The target was a PX domain-containing protein from Euteleosteomorpha.

Target sequence: MSRKAKEEYHRFFSVTEPRPHEKGHTEYKVSARFVSKRHPEDVKEVVVWRRFSELKKLHGELAYTHRNLFRRQEEFPAFPRAQMFGRFEDAVIEERRKAAEAMFLFTTTIPALYNSPQLKGLLQRRRGHETSRSNPSVLRRASASPSHPPPQTQGL

Starting binder, the first template: MSLELQMMLFFIKKAIEAMMFLLENDPEAKEILEKKLKEYEKIAESGEMTAKELLEKFKEDMKEILKKFSEKEMDIAEETLEDAYYEFKKQHQ

Predicted complex (target, then binder):
């Protein structure tokens, strides 16, 4: 997906469907939809699955950008801290989902945030395996972080 | 003991081990953690709590100790515990 610097879009974000990943973390479905204001039939959709640490990293990057641009104008939405027990607590998973969604929704009104390379990078398709794809897509598969050998094969 | 409670106790044990590792210079906190782990083992064996109840007790018991960790230390601990969950699934069926 590409963004033209002068094209205006209505931007919609949702964060839904927390699900367990085989490596033990929770992933969240991040859906972004962009509808051109001038050509409403021009709709671009991106769906990616991201874990809390990826969302927290983006939050920190966007909060830094916001603080540098808007000193004391308005607080950037808060984000929960890491926890040892988040995977076993539905309330923590839901708190994280809500905070991630609030973060994305806050960006929709601030061009320095919704045009940021960090947001774009998070929405780009992550490799589902070692080779990358050119098209943004879902997915998936975190199959494996390619850089981690599975414990099973290493622990033998 | 139910599978859910076994998994919770395993998870609590791994969390305590991670905290003890991060608290190398605090033997009083380490002693508290060791005593608490023995307590949780007895609770799980007796069956007096569900896995959810045991988790809530552990979180409350750890409130003050958790304040000793930086955000970076908590990030490391969370990732370590996710690896332990995967390890438990492999060992137990």

All structures and outcomes described here were computed rather than measured, and real binding may differ.

## Variant 1

With p.Glu82Leu + p.Tyr86Leu + p.Lys90Leu swapped in, the design ended up a far weaker predicted binder. On the template's fourth helix, Glu82 formed a salt bridge with target Arg51 and lay against His25, Tyr86 rested on target Glu22 and Lys23, and Lys90 had no lasting contact. The variant could not be placed reliably, so its contacts were unknown. Leucine may have covered the target loop less well than tyrosine's broad ring.

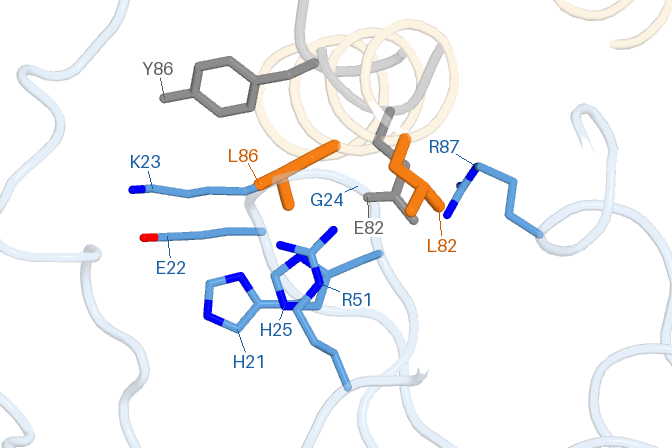
The swaps p.Glu82Leu + p.Tyr86Leu overlaid on the template's pose, with old side chains gray, new ones orange and target residues, including Glu22, Lys23, His25 and Arg51, blue. Only one of the repeated predictions is pictured each time, with dashes for its possible hydrogen bonds; the text follows the consensus of the predictions, so the two can differ.

## Variant 2

Introduced into the template, p.Met74Ala + p.Glu82His produced a large loss in predicted binding. Binder Met74 had stretched along target Ala82, Gln83 and Met84, a surface that alanine was probably too short to cover. Histidine also removed the negative charge facing target Arg51. No dependable pose emerged, and the two effects could not be separated.

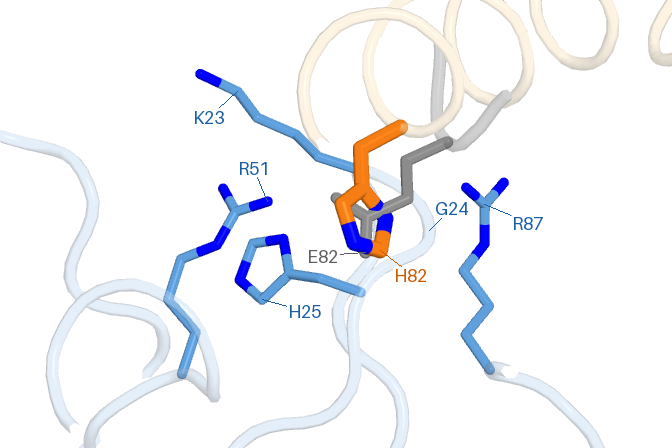
The swap p.Glu82His beside target Gly24, His25 and Arg51.

## Variant 3

Introduced into the binder, p.Met74Arg + p.Ala77Phe + p.Tyr85Asp gave a modelled affinity that was severely compromised. Binder Met74 and Ala77 had both touched target Met84, while Tyr85 met target Gly24 and Arg87. The new arrangement was uncertain, but putting charges at two packing positions and a bulky ring in place of a methyl group plausibly spoiled the fit.

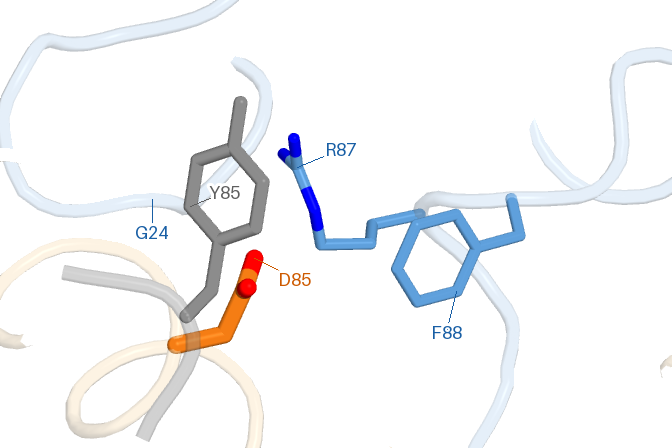
The swap p.Tyr85Asp overlaid on the template's pose, near target Gly24, Arg87 and Phe88.

## Variant 4

When p.Asp75Tyr + p.Tyr86Phe was introduced, the predicted verdict for binding was major impairment. The first swap removed the acid paired with target Lys56, and the second took the hydroxyl from the ring lying on target Glu22 and Lys23. Without a trustworthy pose, either could have been responsible, however conservative the second looked.

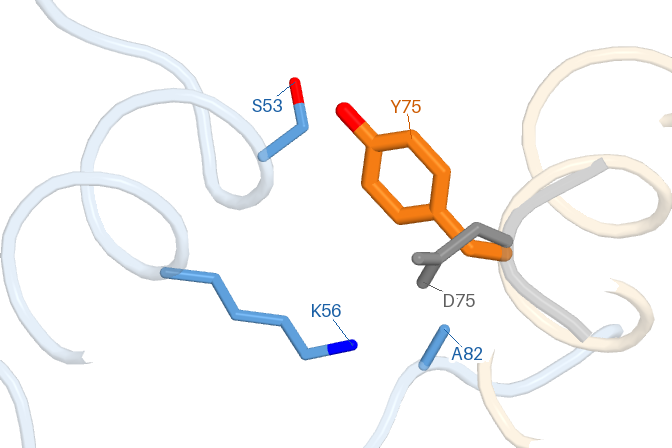
The swap p.Asp75Tyr overlaid on the template's pose, near target Ser53, Lys56 and Ala82.

## Variant 5

Swapping in p.Glu78Asp + p.Leu81Ile + p.Glu82Lys left a weaker predicted binder. Binder Glu78 had made both a hydrogen bond to the backbone of target Gln83 and a salt bridge with Arg96, while binder Leu81 touched target Met84. The variant found no clear position. Aspartate, one carbon shorter, may not have reached both partners, and lysine may have been repelled by target Arg51.

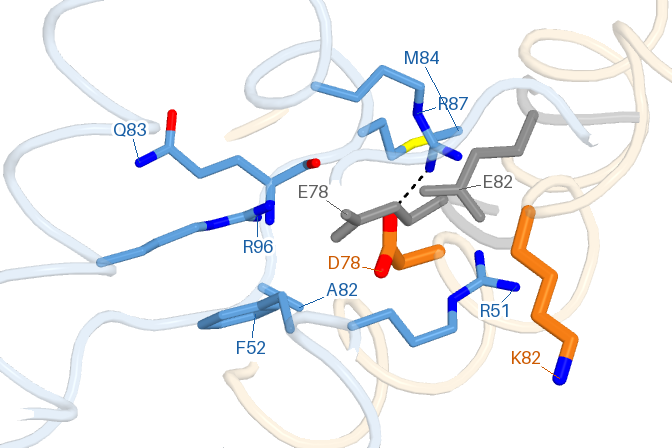
The swaps p.Glu78Asp + p.Glu82Lys with target Arg51, Gln83 and Arg96.

## Variant 6

In the template, p.Phe58Tyr + p.Leu66Val produced essentially no net change in computed binding. On the binder's third helix, Tyr58 lay against target Phe85 as phenylalanine had. The shorter Val66 lost steady contact with target Met84, and the pose shifted. That contact seemed dispensable here, although the two swaps could have offset each other. Neither was kept.

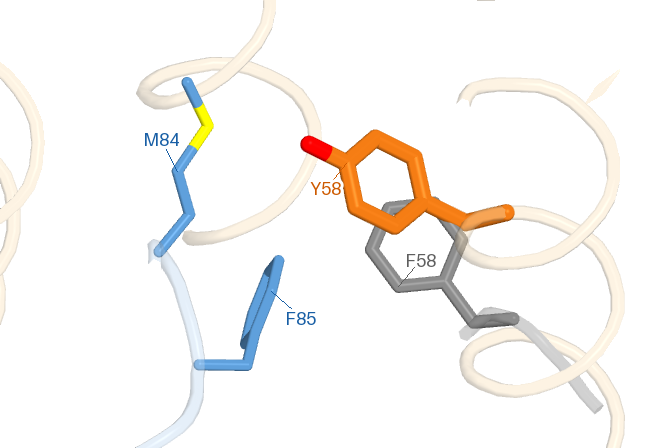
The swap p.Phe58Tyr beside target Met84 and Phe85.

## Variant 7

Placed in the binder, p.Phe69Glu + p.Glu82Gln gave a sharply reduced predicted affinity. Phe69, in a binder loop, had only grazed target Arg81. Glutamine preserved the size of binder Glu82 but not the charge that paired with target Arg51. The complex could not be modelled with confidence, and the old contacts did not readily explain so large a loss.

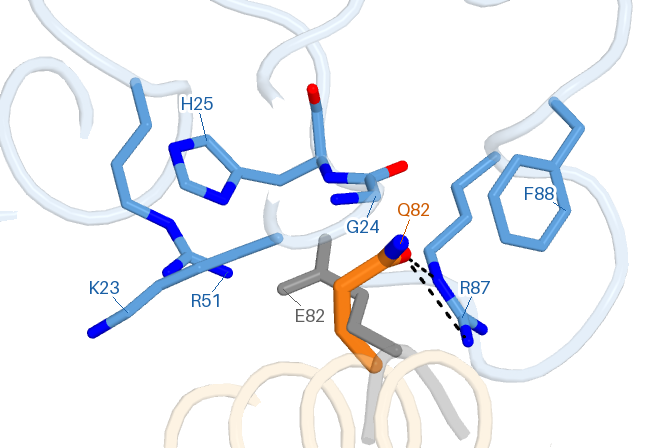
The swap p.Glu82Gln near target His25, Arg51 and Arg87.

## Variant 8

With p.Leu66Ser + p.Glu82Lys introduced, the computed verdict for binding was impairment. A small polar serine replaced the leucine that had touched target Met84, and the charge facing target Arg51 was reversed. No reliable pose resulted. Both variants carrying Lys82 fared worse, consistent with charge repulsion, though neither tested that swap alone.

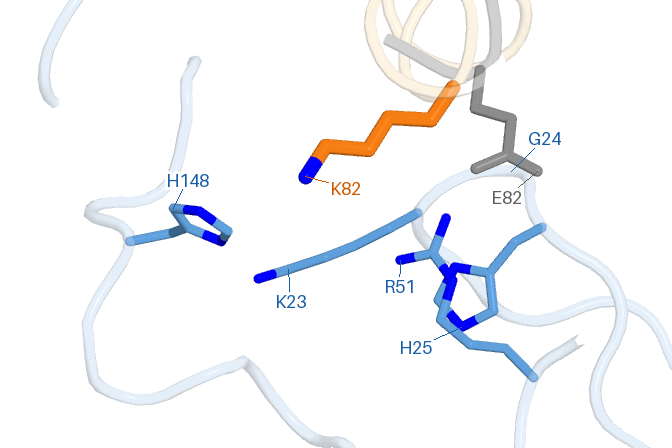
The swap p.Glu82Lys overlaid on the template's pose, near target Lys23, His25 and Arg51.

## Variant 9

With p.Thr80Val swapped in, the design was predicted to bind much like the template. Neither residue made lasting contact with the target. Exchanging a hydroxyl for a methyl group therefore probably offered the interface nothing, and the swap was not retained.

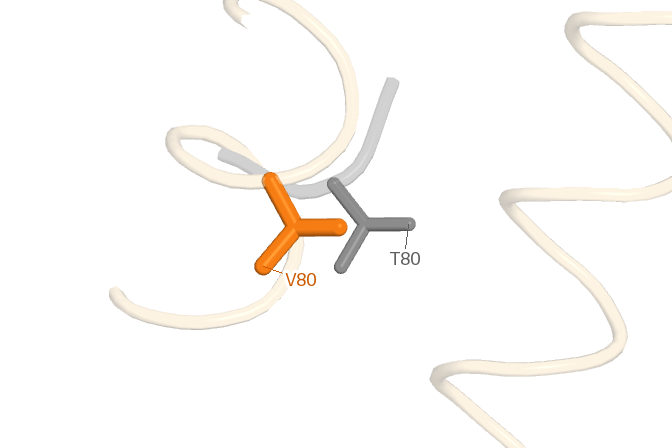
The swap p.Thr80Val, with no target residue close enough to draw.

## Variant 10

Introduced into the template, p.Lys90Thr produced no appreciable change in expected binding. This binder position had no steady target partner before or after. Its tolerance suggested that the loss in variant 1 came mainly from the other two swaps, although leucine was not tested here alone. The starting design remained the template.

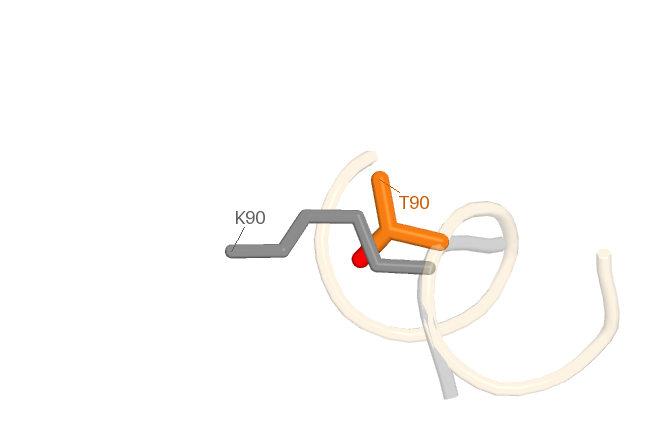
The swap p.Lys90Thr, with the old binder overlaid on the new pose and no target residue near enough to show.

## Variant 11

In the binder, p.Leu55Arg + p.Glu71Gln gave a predicted affinity that was compromised. Binder Leu55 had nestled against target Phe85 and Phe88, and Glu71 had formed a salt bridge with target Lys56. The variant's placement was doubtful. A charge beside the two hydrophobic rings, the missing ion pair, or both could have accounted for the decline.

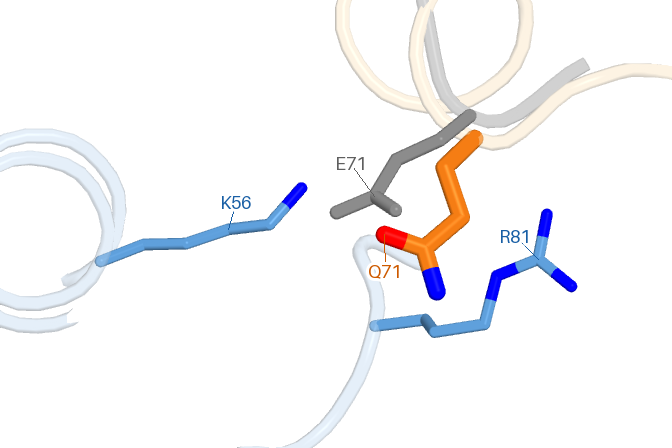
The swap p.Glu71Gln overlaid on the template's pose, near target Lys56 and Arg81.

## Variant 12

Once p.Lys59Met + p.Glu78Arg + p.Glu82Ala was introduced, the modelled verdict for binding was severe impairment. The original residues had formed salt bridges with target Glu89, Arg96 and Arg51, respectively. None of the replacements could preserve those pairings, and binder Arg78 may also have repelled target Arg96. There was no credible pose to show which mattered most.

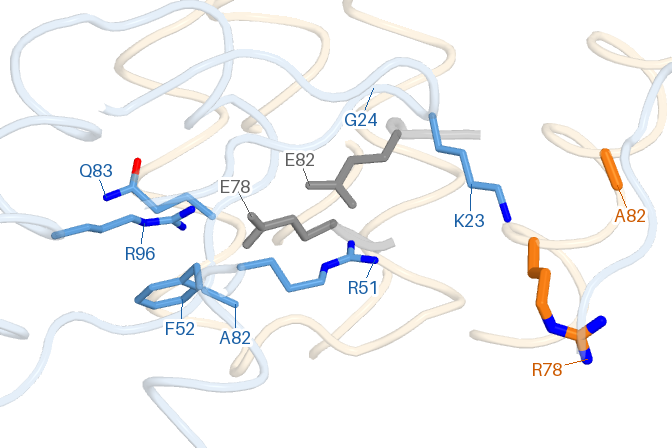
The swaps p.Glu78Arg + p.Glu82Ala overlaid on the template's pose, near target Arg51, Gln83 and Arg96.

## Variant 13

Swapping in p.Phe11Met made the design a far stronger predicted binder. On the binder's first helix, Met11 met target Phe85 and Phe88, just as phenylalanine had. Binder Met7 gained contact with target Phe88, while binder Leu55 lost that ring and Lys59 no longer rested on target Phe85. Since position 11 kept its partners, the likely explanation was fit: flexible methionine can adapt to two aromatic rings more freely than a rigid third ring. This variant became the template.

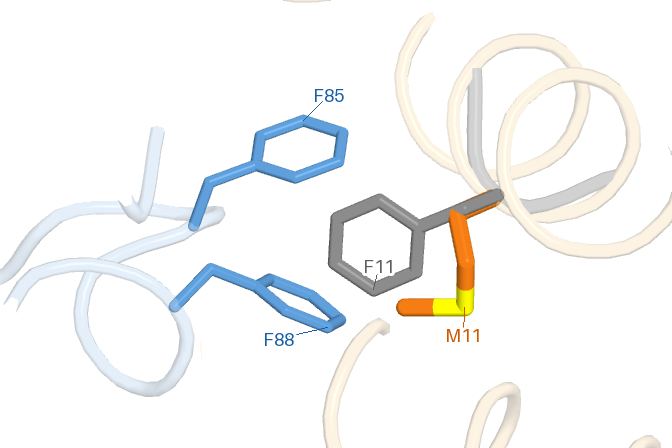
The swap p.Phe11Met against target Phe85 and Phe88, with the old binder overlaid on the new pose.

## Variant 14

Added to the new template, p.Leu66Gln + p.Glu82Ser + p.Tyr86Glu produced a steep loss in predicted binding. Binder position 66 traded a faint touch on target Met84 for one on Arg81. Ser82 hydrogen-bonded to target Arg51 but gave up the salt bridge and the packing against Gly24 and His25. Glu86 only brushed target Lys23, where tyrosine had covered it and Glu22. Binder Met7 and Tyr85 also lost target Phe88. Thinner packing across these patches was a plausible cause.

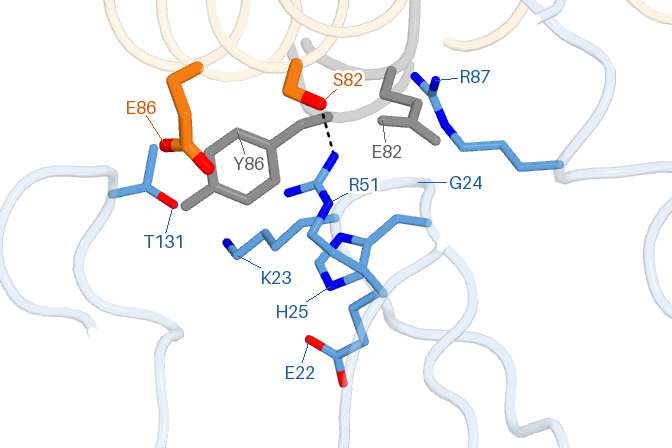
The swaps p.Glu82Ser + p.Tyr86Glu with target Glu22, Lys23, Gly24, His25 and Arg51.

## Variant 15

Introduced into the binder, p.Glu71Asp + p.Leu81Val + p.Glu82Asn gave a computed affinity that was improved. Asp71 formed its salt bridge with target Arg81 instead of Lys56, and Val81 maintained contact with target Met84 and Phe85. Asn82 stayed against target Gly24 and His25 without the bridge to Arg51, so that ion pair appeared dispensable in this setting.

Elsewhere, binder Met8, Ile12 and Phe58 picked up target Phe88, Phe85 and Met84, respectively, while binder Met74 left target Met84 and Glu79 lost a hydrogen bond to target Ser53. The added hydrophobic packing may have outweighed the losses, but no single swap could be credited. All three were carried forward.

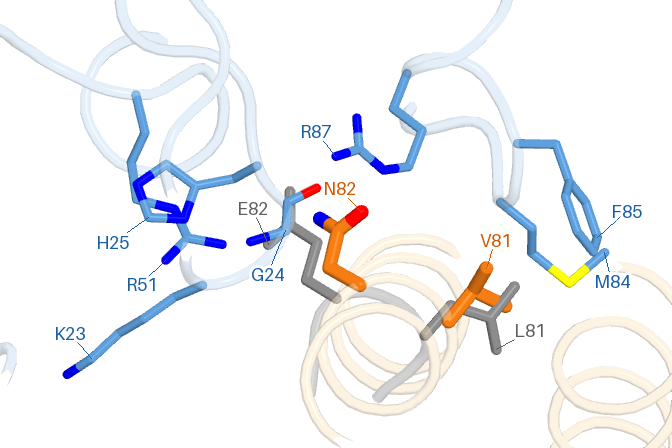
The swaps p.Leu81Val + p.Glu82Asn near target Gly24, His25, Met84 and Phe85, with the old binder overlaid on the new pose.

## Variant 16

When p.Leu66Glu + p.Asn82Ile was introduced, the predicted verdict for binding was improvement. Glu66 still lay against target Met84, presumably through the nonpolar part of its side chain. Ile82 kept target Gly24 and His25 and also reached Arg87. The pose shifted: binder Met62 gained target Met84, binder Met7 and Met8 lost target Phe88, and binder Ala15 lost target Phe85.

Isoleucine's branched surface may have filled its site better. The similar leucine had appeared in a much poorer variant, however, so shape or accompanying swaps probably mattered too. Both swaps joined the template.

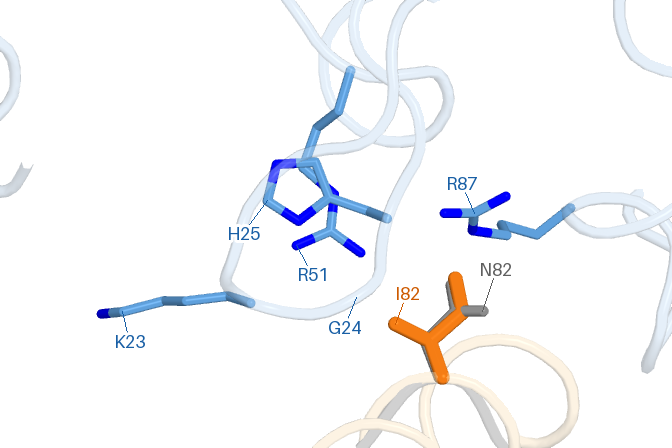
The swap p.Asn82Ile near target Gly24, His25 and Arg87, with the old binder overlaid on the new pose.

## Variant 17

With p.Phe58Tyr + p.Asp75Thr + p.Thr80Val swapped in, predicted binding ended up about level with the template's. Tyr58 retained target Met84 and Phe85, and position 80 still lacked a steady partner. Thr75 exchanged the salt bridge to target Lys56 for contact with Ser53.

Binder Asp71, Met74 and Glu79 gained contacts with target Lys56, Met84 and Ser53, respectively, while binder Met62 lost target Met84 and Glu78 lost target Ala82. These changes apparently balanced out, and the swaps were not kept.

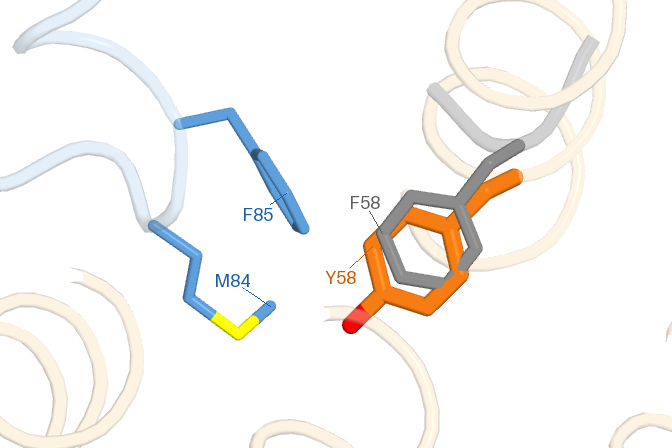
The swap p.Phe58Tyr next to target Met84 and Phe85.

## The resulting design

The best design was variant 16, predicted to bind far better than the start. Relative to that sequence, it carried p.Phe11Met + p.Leu66Glu + p.Glu71Asp + p.Leu81Val + p.Glu82Ile.

Final sequence: MSLELQMMLFMIKKAIEAMMFLLENDPEAKEILEKKLKEYEKIAESGEMTAKELLEKFKEDMKEIEKKFSDKEMDIAEETVIDAYYEFKKQHQ

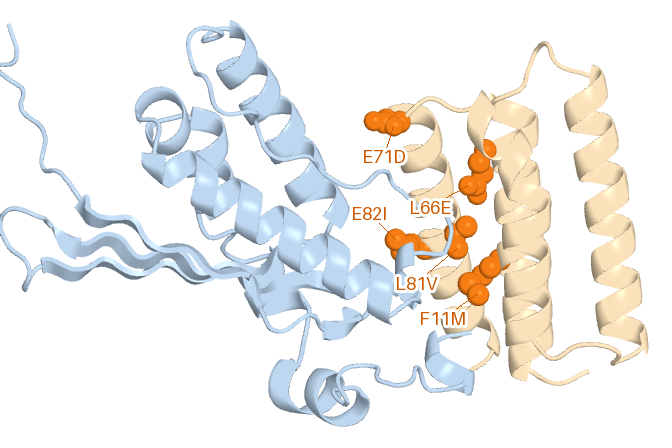
The whole final complex, with the target pale blue, the binder pale orange and side chains that differ from the start as orange spheres.

## What the predictions favored

The predictions favored well-fitted hydrophobic packing around target Met84, Phe85 and Phe88, supplied by binder residues including Met11, Ile12, Met19, Leu55, Phe58, Ala77 and Val81. Methionine over phenylalanine at position 11 was the only gain traced to one swap. Position 58 accepted either phenylalanine or tyrosine, and position 66 did not require leucine.

Around this patch, the preferred binder paired Glu78 with target Arg96 and the Gln83 backbone, Asp71 with target Arg81, Glu79 with target Arg51, and Lys59 with target Glu89. The salt bridges from binder positions 75 and 82 were replaceable in some combinations. Along target Glu22 to His25, the predictions favored packing by binder Ile82, Tyr85 and Tyr86.

Changes to avoid, with the caution that all came in combinations, included positive charge at binder positions 55, 74, 78 or 82, shorter side chains at 74 or 78, a bulky ring at 77, and loss of the tyrosine at 85 or 86. Single swaps at positions 80 and 90, which had no steady target contact, offered no predicted benefit.